Reading mutations in a nanobody against a TIGR03089 family protein

The target is a TIGR03089 family protein from Actinomycetes, possibly a single domain of it: MSGVGRGTLAGLLDRVADRSAPFVTHYDESTGERTELSATTAANWVAKTANFLVDELDAAPGTRLRLGLPTHWQRVVWLLSAWEVGAAVTDGPADIGVSGPELRADEPVRLAASLLPFGARFPDPPAGFVDLGAELPGQGDHFLALDPPTPDEVALDLGGTTLTHRQLLTTTVPDPRRLVVTPGDVGRDARLVTAAATGGGSLVLVTAADPDRRAAIAVQEQAT

The starting binder is a nanobody (VHH): QVQLQESGGGLVQPGGSLRLSCAASGFTVSEAKMSWVRQAPGEGREWVSGILRIADLIDYADSVKGRFTIARDNVKNTLYLLMDSLKSDDTAVYYCAKGLRRDRKRGRLYADSWGQGTQVTVSS

A model of the two together, with the target as the first chain:
Amino acid sequence: MSGVGRGTLAGLLDRVADRSAPFVTHYDESTGERTELSATTAANWVAKTANFLVDELDAAPGTRLRLGLPTHWQRVVWLLSAWEVGAAVTDGPADIGVSGPELRADEPVRLAASLLPFGARFPDPPAGFVDLGAELPGQGDHFLALDPPTPDEVALDLGGTTLTHRQLLTTTVPDPRRLVVTPGDVGRDARLVTAAATGGGSLVLVTAADPDRRAAIAVQEQAT
Amino acid sequence: QVQLQESGGGLVQPGGSLRLSCAASGFTVSEAKMSWVRQAPGEGREWVSGILRIADLIDYADSVKGRFTIARDNVKNTLYLLMDSLKSDDTAVYYCAKGLRRDRKRGRLYADSWGQGTQVTVSS
């Protein structure tokens, strides 16, 4: 990532010192799935998603995106991708809505994530939605922002409270730890992603697990 | 290989109408974001209208809203710009573009492919 992202959340994964190490690991205990992305692999997903946003949807700084995904490795990718293109992640009115597996048709552009393993497409594509599993694999895995965000661009607009790129960066303490993360809201996850990327840490997302199973995963992953 | 070829330009009096065509080859117009862009003498390129591949959303520059209509014909693989109530300010070379992107800081338009352009002249 060029120096254009300095003071912004763009290029966060480029700042990770050991890009081959795990950045996000997701245990979805309802399916038994374990997905692990290095910073390099996460950056490839982010580049494909950012290219899709710009090339297909005309996303730019000031675009509003509702991120209606639960805690999931794909939510992490979508947070980082929105920030690459300067879109504000919001829970209010938006130009683009991302939802799944429960779908919401509130926006003129409606993107659906099946949340099936490997980012797979829906077996029965939902009418009126763009199937992300069908669209993202064909996108380029290198992203160059022609219209990058500035530090004063809004990064989050949640619950009537806005945070700019600068504010989220400066108010989030870098965290070098490997952290266990249970389901939570987008704002909480946004801070965890920012803290890990800036601090050289990583996230272990554990969903649909009882406390004993979660504790076992934490020991296995050497996470706190 | 992708090619775009515009036609339908010409000389027309104020208040007149024209239909521009953009014949596409090497891809299907319904599978791409398609745009019309114009360039008046001595000026930079100005986005006129576009249609997204996704959701078939259409938009127009404020200067042409209500007067211009973008459309595509998937059978003929052709993009159209129907221009009504033409004004002298509409005089320009009109370009068809595939995959248009905007650099707002530099005021530039980029595209995967451009046509050669067709001249529209509105004068009495």

The site centres on an acidic stretch of the target, Asp55, Glu56 and Asp58, where a helix runs into a loop. It also includes the target's acidic Glu135 and Asp147 and nonpolar Phe52, Leu57, Pro108, Val130 and Leu146. Numbering is sequential along each chain, not by an antibody scheme. All structures and binding effects here are computed, and none is measured. Each round mutates the parent sequence, the best design so far.

What happens when the binder's Arg53, in CDR2, loses its side chain through Arg53Gly?

Result: The variant is predicted to bind far worse. Arg53 forms salt bridges with target Glu56 and Glu135, and with glycine no reliable binding arrangement emerges. A positive charge between these two acids probably anchors the loop.

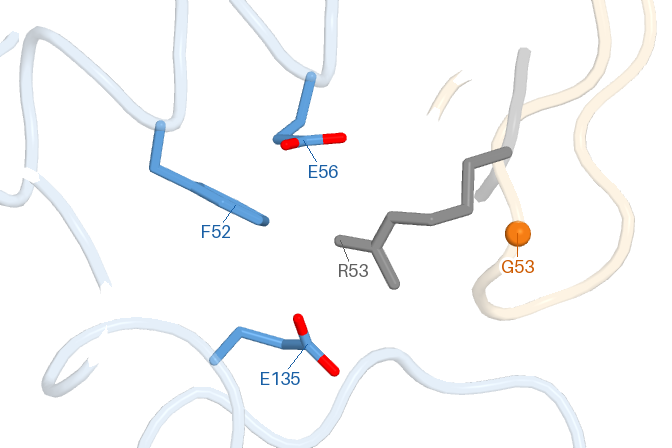
Arg53Gly by target Phe52, Glu56 and Glu135, with the old side chain gray, the new residue orange and the target's residues blue. Only one of the repeated predictions is pictured each time, with dashes for its possible hydrogen bonds; the text follows the consensus of the predictions, so the two can differ.

How does an aromatic ring next door in CDR2, Leu52Tyr, fare?

Result: Predicted affinity falls. Leucine only grazes target Glu56 and Asp58, and the tyrosine variant cannot be placed with confidence. There may be too little room for the ring.

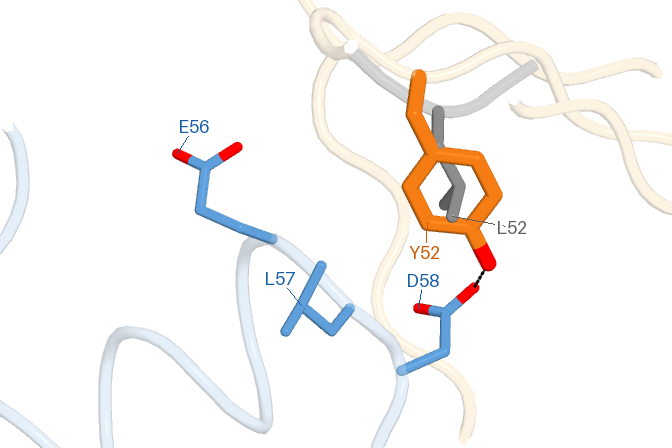
Leu52Tyr by target Glu56, Leu57 and Asp58.

What do Asp103Thr and Lys105Arg do together in CDR3?

Result: Predicted binding is about the same, so the parent sequence stays. The old residues brush target Leu146 and Asp147, respectively. Both new ones rest against Asp147, and Arg105 forms a salt bridge with it, while binder Arg104 trades its packing there for a backbone hydrogen bond. The added contacts bring no evident gain.

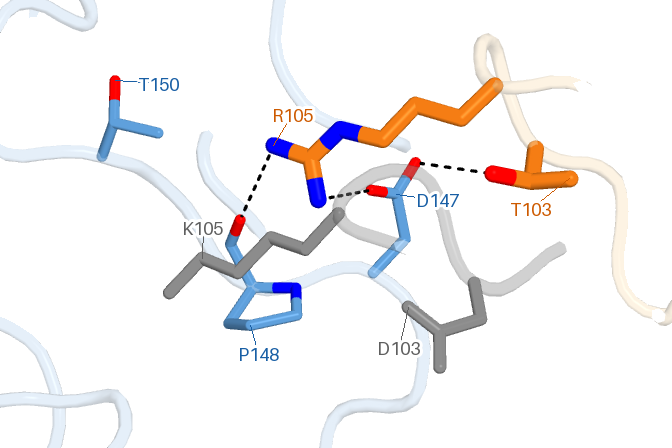
Asp103Thr and Lys105Arg by target Asp147, Pro148 and Thr150, with the old binder overlaid on the new pose.

Does shortening a CDR2 side chain with Leu57Val matter?

Result: The prediction is essentially level, and the mutation is not kept. Leucine lies against target Pro108, while valine meets both Pro108 and Val109. Either nonpolar shape seems acceptable here.

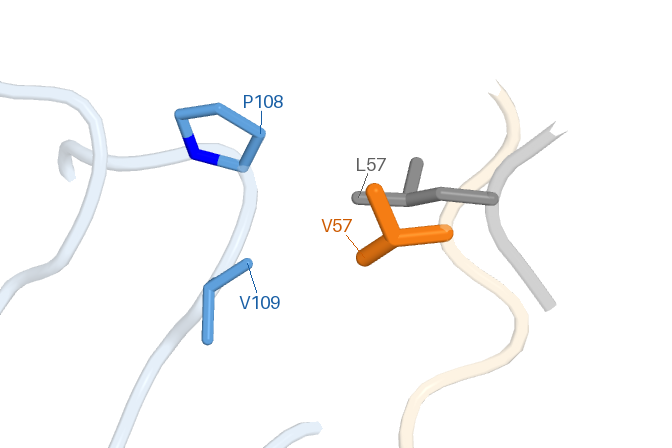
Leu57Val by target Pro108 and Val109.

What about Leu57Arg at that position, together with Leu100Asn in CDR3?

Result: The pair comes out ahead in the prediction, and both mutations enter the parent sequence. Arg57 exchanges leucine's contact with target Pro108 for a salt bridge to target Asp95. Asn100, like the leucine before it, only skims target Asp58. The new charge pair is a plausible contributor, but neither mutation is tested alone.

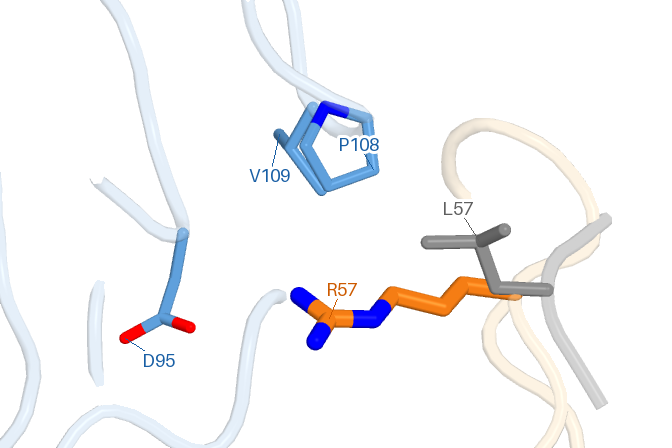
Leu57Arg by target Asp95, Pro108 and Val109.

How does CDR3 respond to Arg102Trp?

Result: The modelled interface deteriorates sharply. Arginine makes only glancing contact with target Asp147, and tryptophan does little more with Leu146 and Asp147. The bridge from binder Arg57 to target Asp95 also disappears. Losing a positive charge near an acidic surface may matter, but the local contacts do not explain so large a drop.

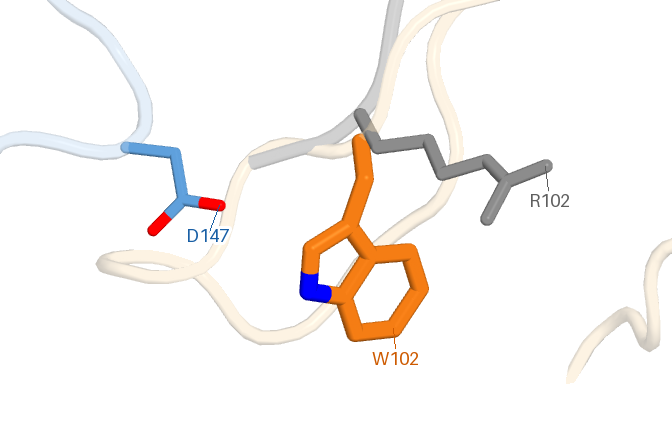
Arg102Trp by target Asp147.

What follows from combining Arg57Lys in CDR2 with Lys105Ile in CDR3?

Result: Predicted affinity falls steeply, and the complex has no dependable geometry. In the parent sequence, Arg57 pairs with target Asp95, while Lys105 has no stable partner. Lysine's shorter reach at 57 or the lost charge at 105 could be responsible, and this round cannot separate them.

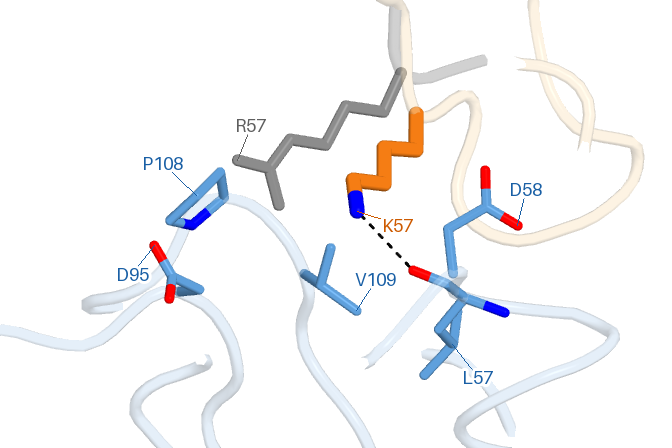
Arg57Lys by target Leu57, Asp58, Asp95, Pro108 and Val109.

What if a CDR3 acid becomes a neutral amide, as in Asp103Gln?

Result: The mutation is computed to be unfavorable. Aspartate hardly reaches target Leu146, whereas glutamine settles against Leu146 and Asp147. However, binder Lys33 stops packing against target Asp58, and binder Arg57 and Arg104 lose their salt bridges to Asp95 and Asp147. The local gain appears to cost more elsewhere.

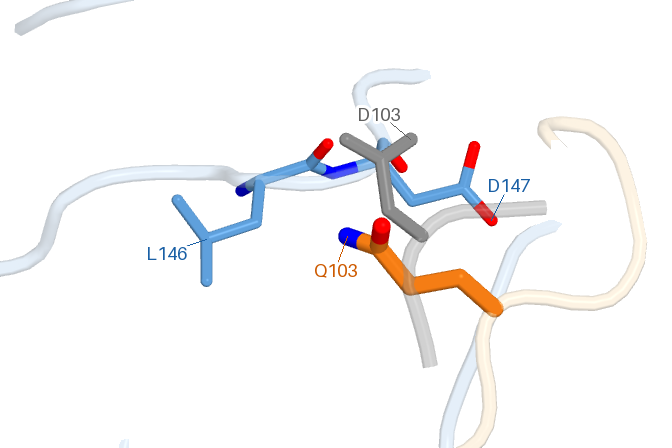
Asp103Gln by target Leu146 and Asp147, with the old binder overlaid on the new pose.

Where do Lys33Arg in CDR1 and Arg101Gly in CDR3 leave the design?

Result: It comes out far behind in the prediction. Arg33 keeps lysine's hydrogen bond to the backbone of target Asp55 and its salt bridge to Asp58, but not its packing against Asp58. Gly101 gives up arginine's contact with target Leu146, and the salt bridges of binder Arg57 and Arg104 vanish. Glycine may also loosen CDR3, though either mutation could contribute.

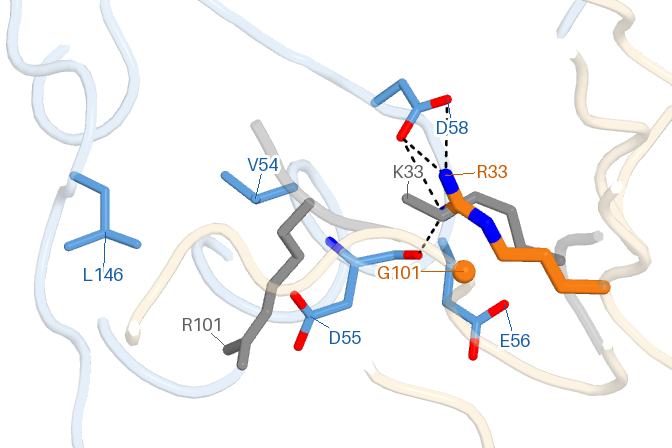
Lys33Arg and Arg101Gly by target Val54, Asp55, Glu56, Asp58 and Leu146.

What is the effect of trimming one carbon from CDR2 with Ile54Val?

Result: This variant is predicted to bind worse. Isoleucine touches target Leu57 and Val130, but valine holds only Val130, and binder Arg57 again loses target Asp95. The longer side chain probably fills this hydrophobic patch more completely.

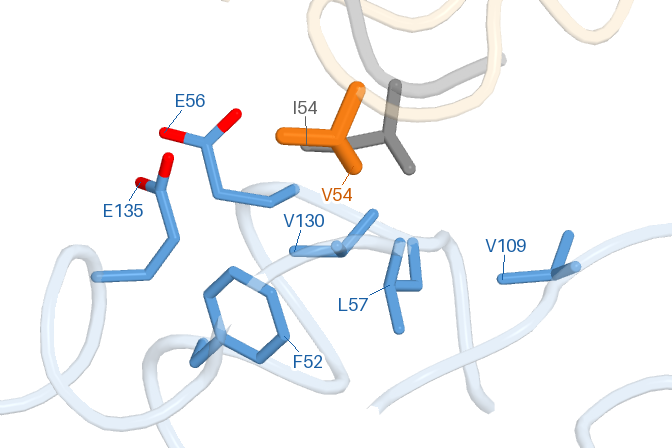
Ile54Val by target Phe52, Glu56, Leu57, Val109, Val130 and Glu135.

And what of enlarging the next CDR2 residue with Ala55Phe?

Result: The modelled interface improves, and Phe55 joins the parent sequence. Alanine scarcely meets target Pro108, whereas the ring spreads across target Val109, Arg110, Gly128, Phe129 and Val130. Covering this surface likely explains the gain. It comes despite the loss of the bridge from binder Arg57 to target Asp95, so that bridge appears dispensable.

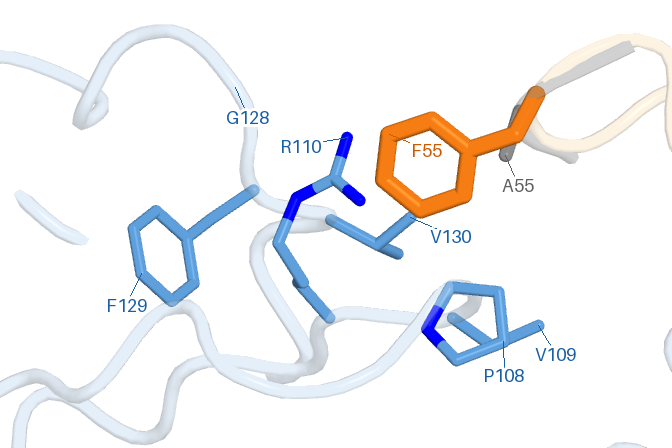
Ala55Phe by target Pro108, Val109, Arg110, Gly128, Phe129 and Val130.

How does glycine at the same position, Phe55Gly, compare?

Result: It is computed to be strongly unfavorable. All of the ring's contacts go, and glycine makes no lasting ones of its own. This supports the view that side-chain packing gives position 55 its value.

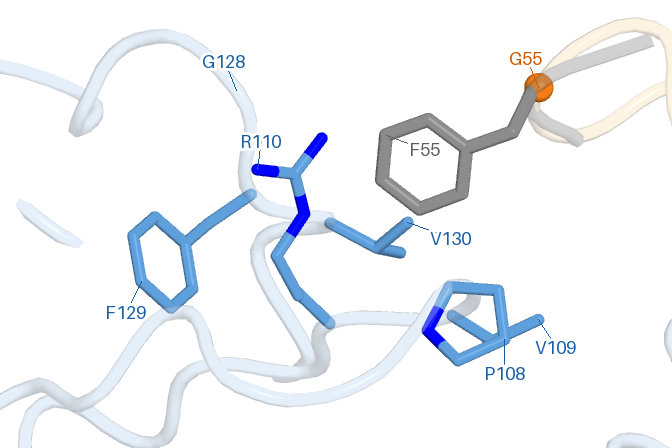
Phe55Gly by target Pro108, Val109, Arg110, Gly128, Phe129 and Val130.

Does Leu109Val, in the binder's CDR3, make a difference?

Result: Predicted affinity rises, and the mutation is carried forward. Neither leucine nor valine touches the target consistently, so the contacts do not explain the gain.

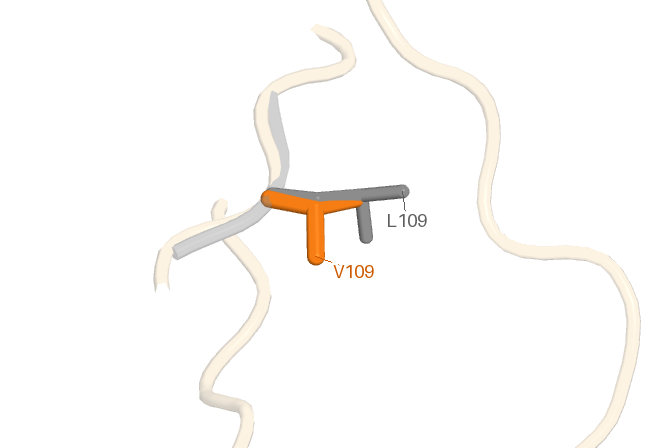
Leu109Val, with no target residue near enough to draw.

What does Lys33Arg do in CDR1 on its own?

Result: The modelled interface deteriorates. Both side chains hydrogen-bond to the backbone of target Val54 and Asp55 and pair with Asp58, but arginine loses lysine's packing against Asp55. Binder Arg102 and Arg104 gain salt bridges to target Asp58, while binder Asp59 comes close to that same acid. A poorer fit and like-charge repulsion may outweigh the new bridges.

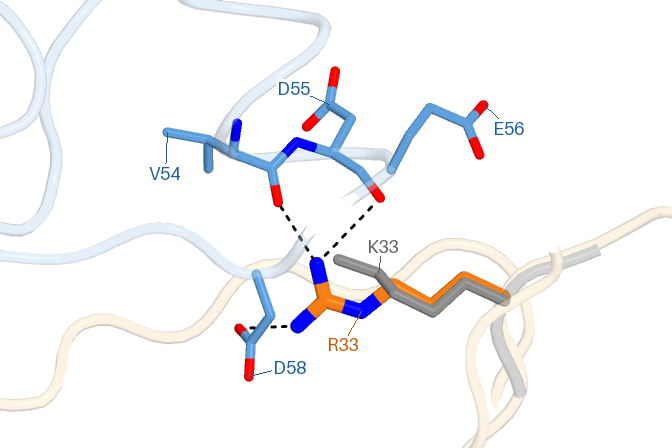
Lys33Arg by target Val54, Asp55, Glu56 and Asp58.

How do Phe55Glu in CDR2 and Tyr110Ile in CDR3 fare as a pair?

Result: They come out behind in the prediction. Glu55 forms a salt bridge with target Arg110 but gives up the ring's broad packing. Ile110 touches target Leu146 as tyrosine does, while binder Arg104 stops packing against target Asp147. Loss of the ring is a likely cause, given the glycine variant, although Tyr110Ile may share in the effect.

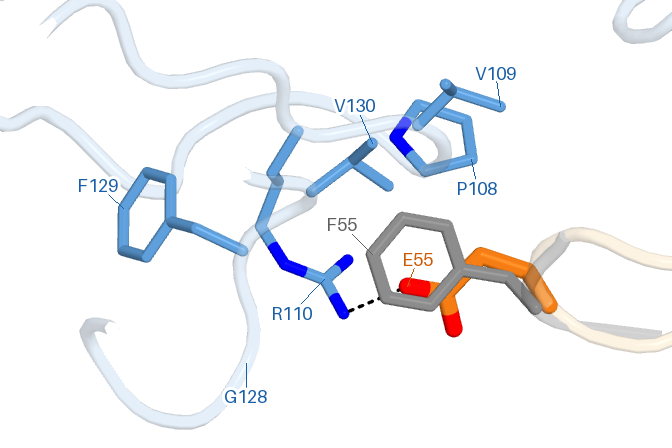
Phe55Glu by target Pro108, Val109, Arg110, Gly128, Phe129 and Val130.

What happens with Arg53Leu in CDR2 alongside Arg104Gly in CDR3?

Result: The design is predicted to bind far worse, and no convincing complex forms. Leucine cannot reproduce Arg53's salt bridges to target Glu56 and Glu135. Glycine removes a side chain that lies against target Ala60 and Asp147 and pairs with the latter. The outcome echoes Arg53Gly, so the separate cost of losing Arg104 is unknown.

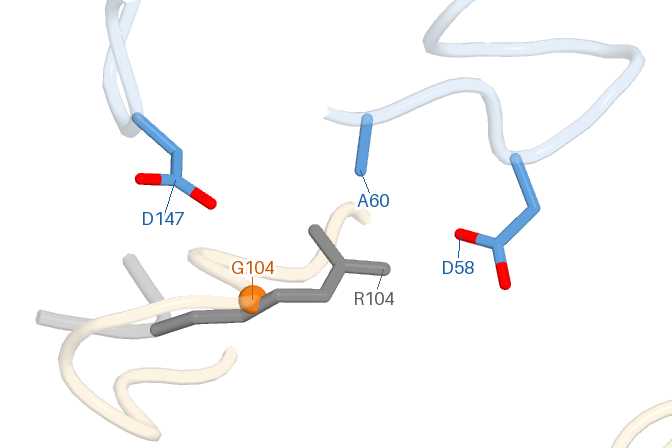
Arg104Gly by target Asp58, Ala60 and Asp147.

The best design of the series carries Ala55Phe, Leu57Arg, Leu100Asn and Leu109Val, and is predicted to bind far better than the start: QVQLQESGGGLVQPGGSLRLSCAASGFTVSEAKMSWVRQAPGEGREWVSGILRIFDRIDYADSVKGRFTIARDNVKNTLYLLMDSLKSDDTAVYYCAKGNRRDRKRGRVYADSWGQGTQVTVSS

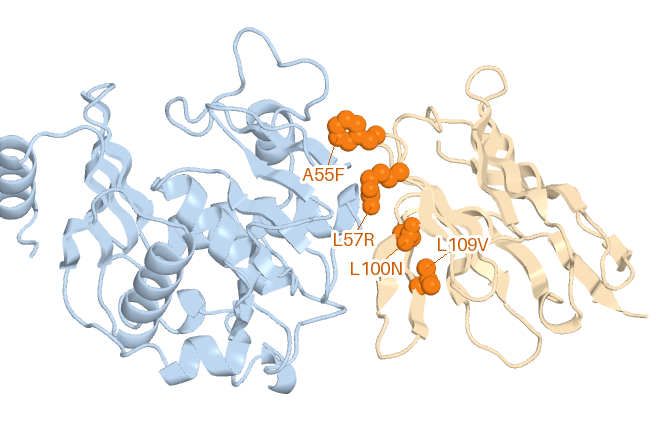
The whole final complex, with the target pale blue, the binder pale orange and the side chains that differ from the start as orange spheres.

Against this target, the predictions favor positive charges facing the acids and a closely fitted hydrophobic CDR2. On the binder, that means arginine at 53 for target Glu56 and Glu135, and lysine rather than arginine at 33 for target Asp58 and the nearby backbone. Isoleucine at 54 fits against target Phe52, Leu57 and Val130, while phenylalanine at 55 covers the surface around target Val109 and Phe129.

In CDR3, Arg101 and Arg104 pair with target Asp55 and Asp147, and Tyr110 meets target Leu146, though none is tested alone. The predictions also favor binder Arg57 with Asn100, and binder Val109, for less certain reasons. In the final model, Arg57 rests on target Pro108 and Val109 with no salt bridge.

The predictions argue against shrinking binder positions 53 to 55, placing tyrosine at 52 or glutamine at 103, and removing positive charge from CDR3. They do not reward extra contacts automatically, especially when established ones are lost in exchange.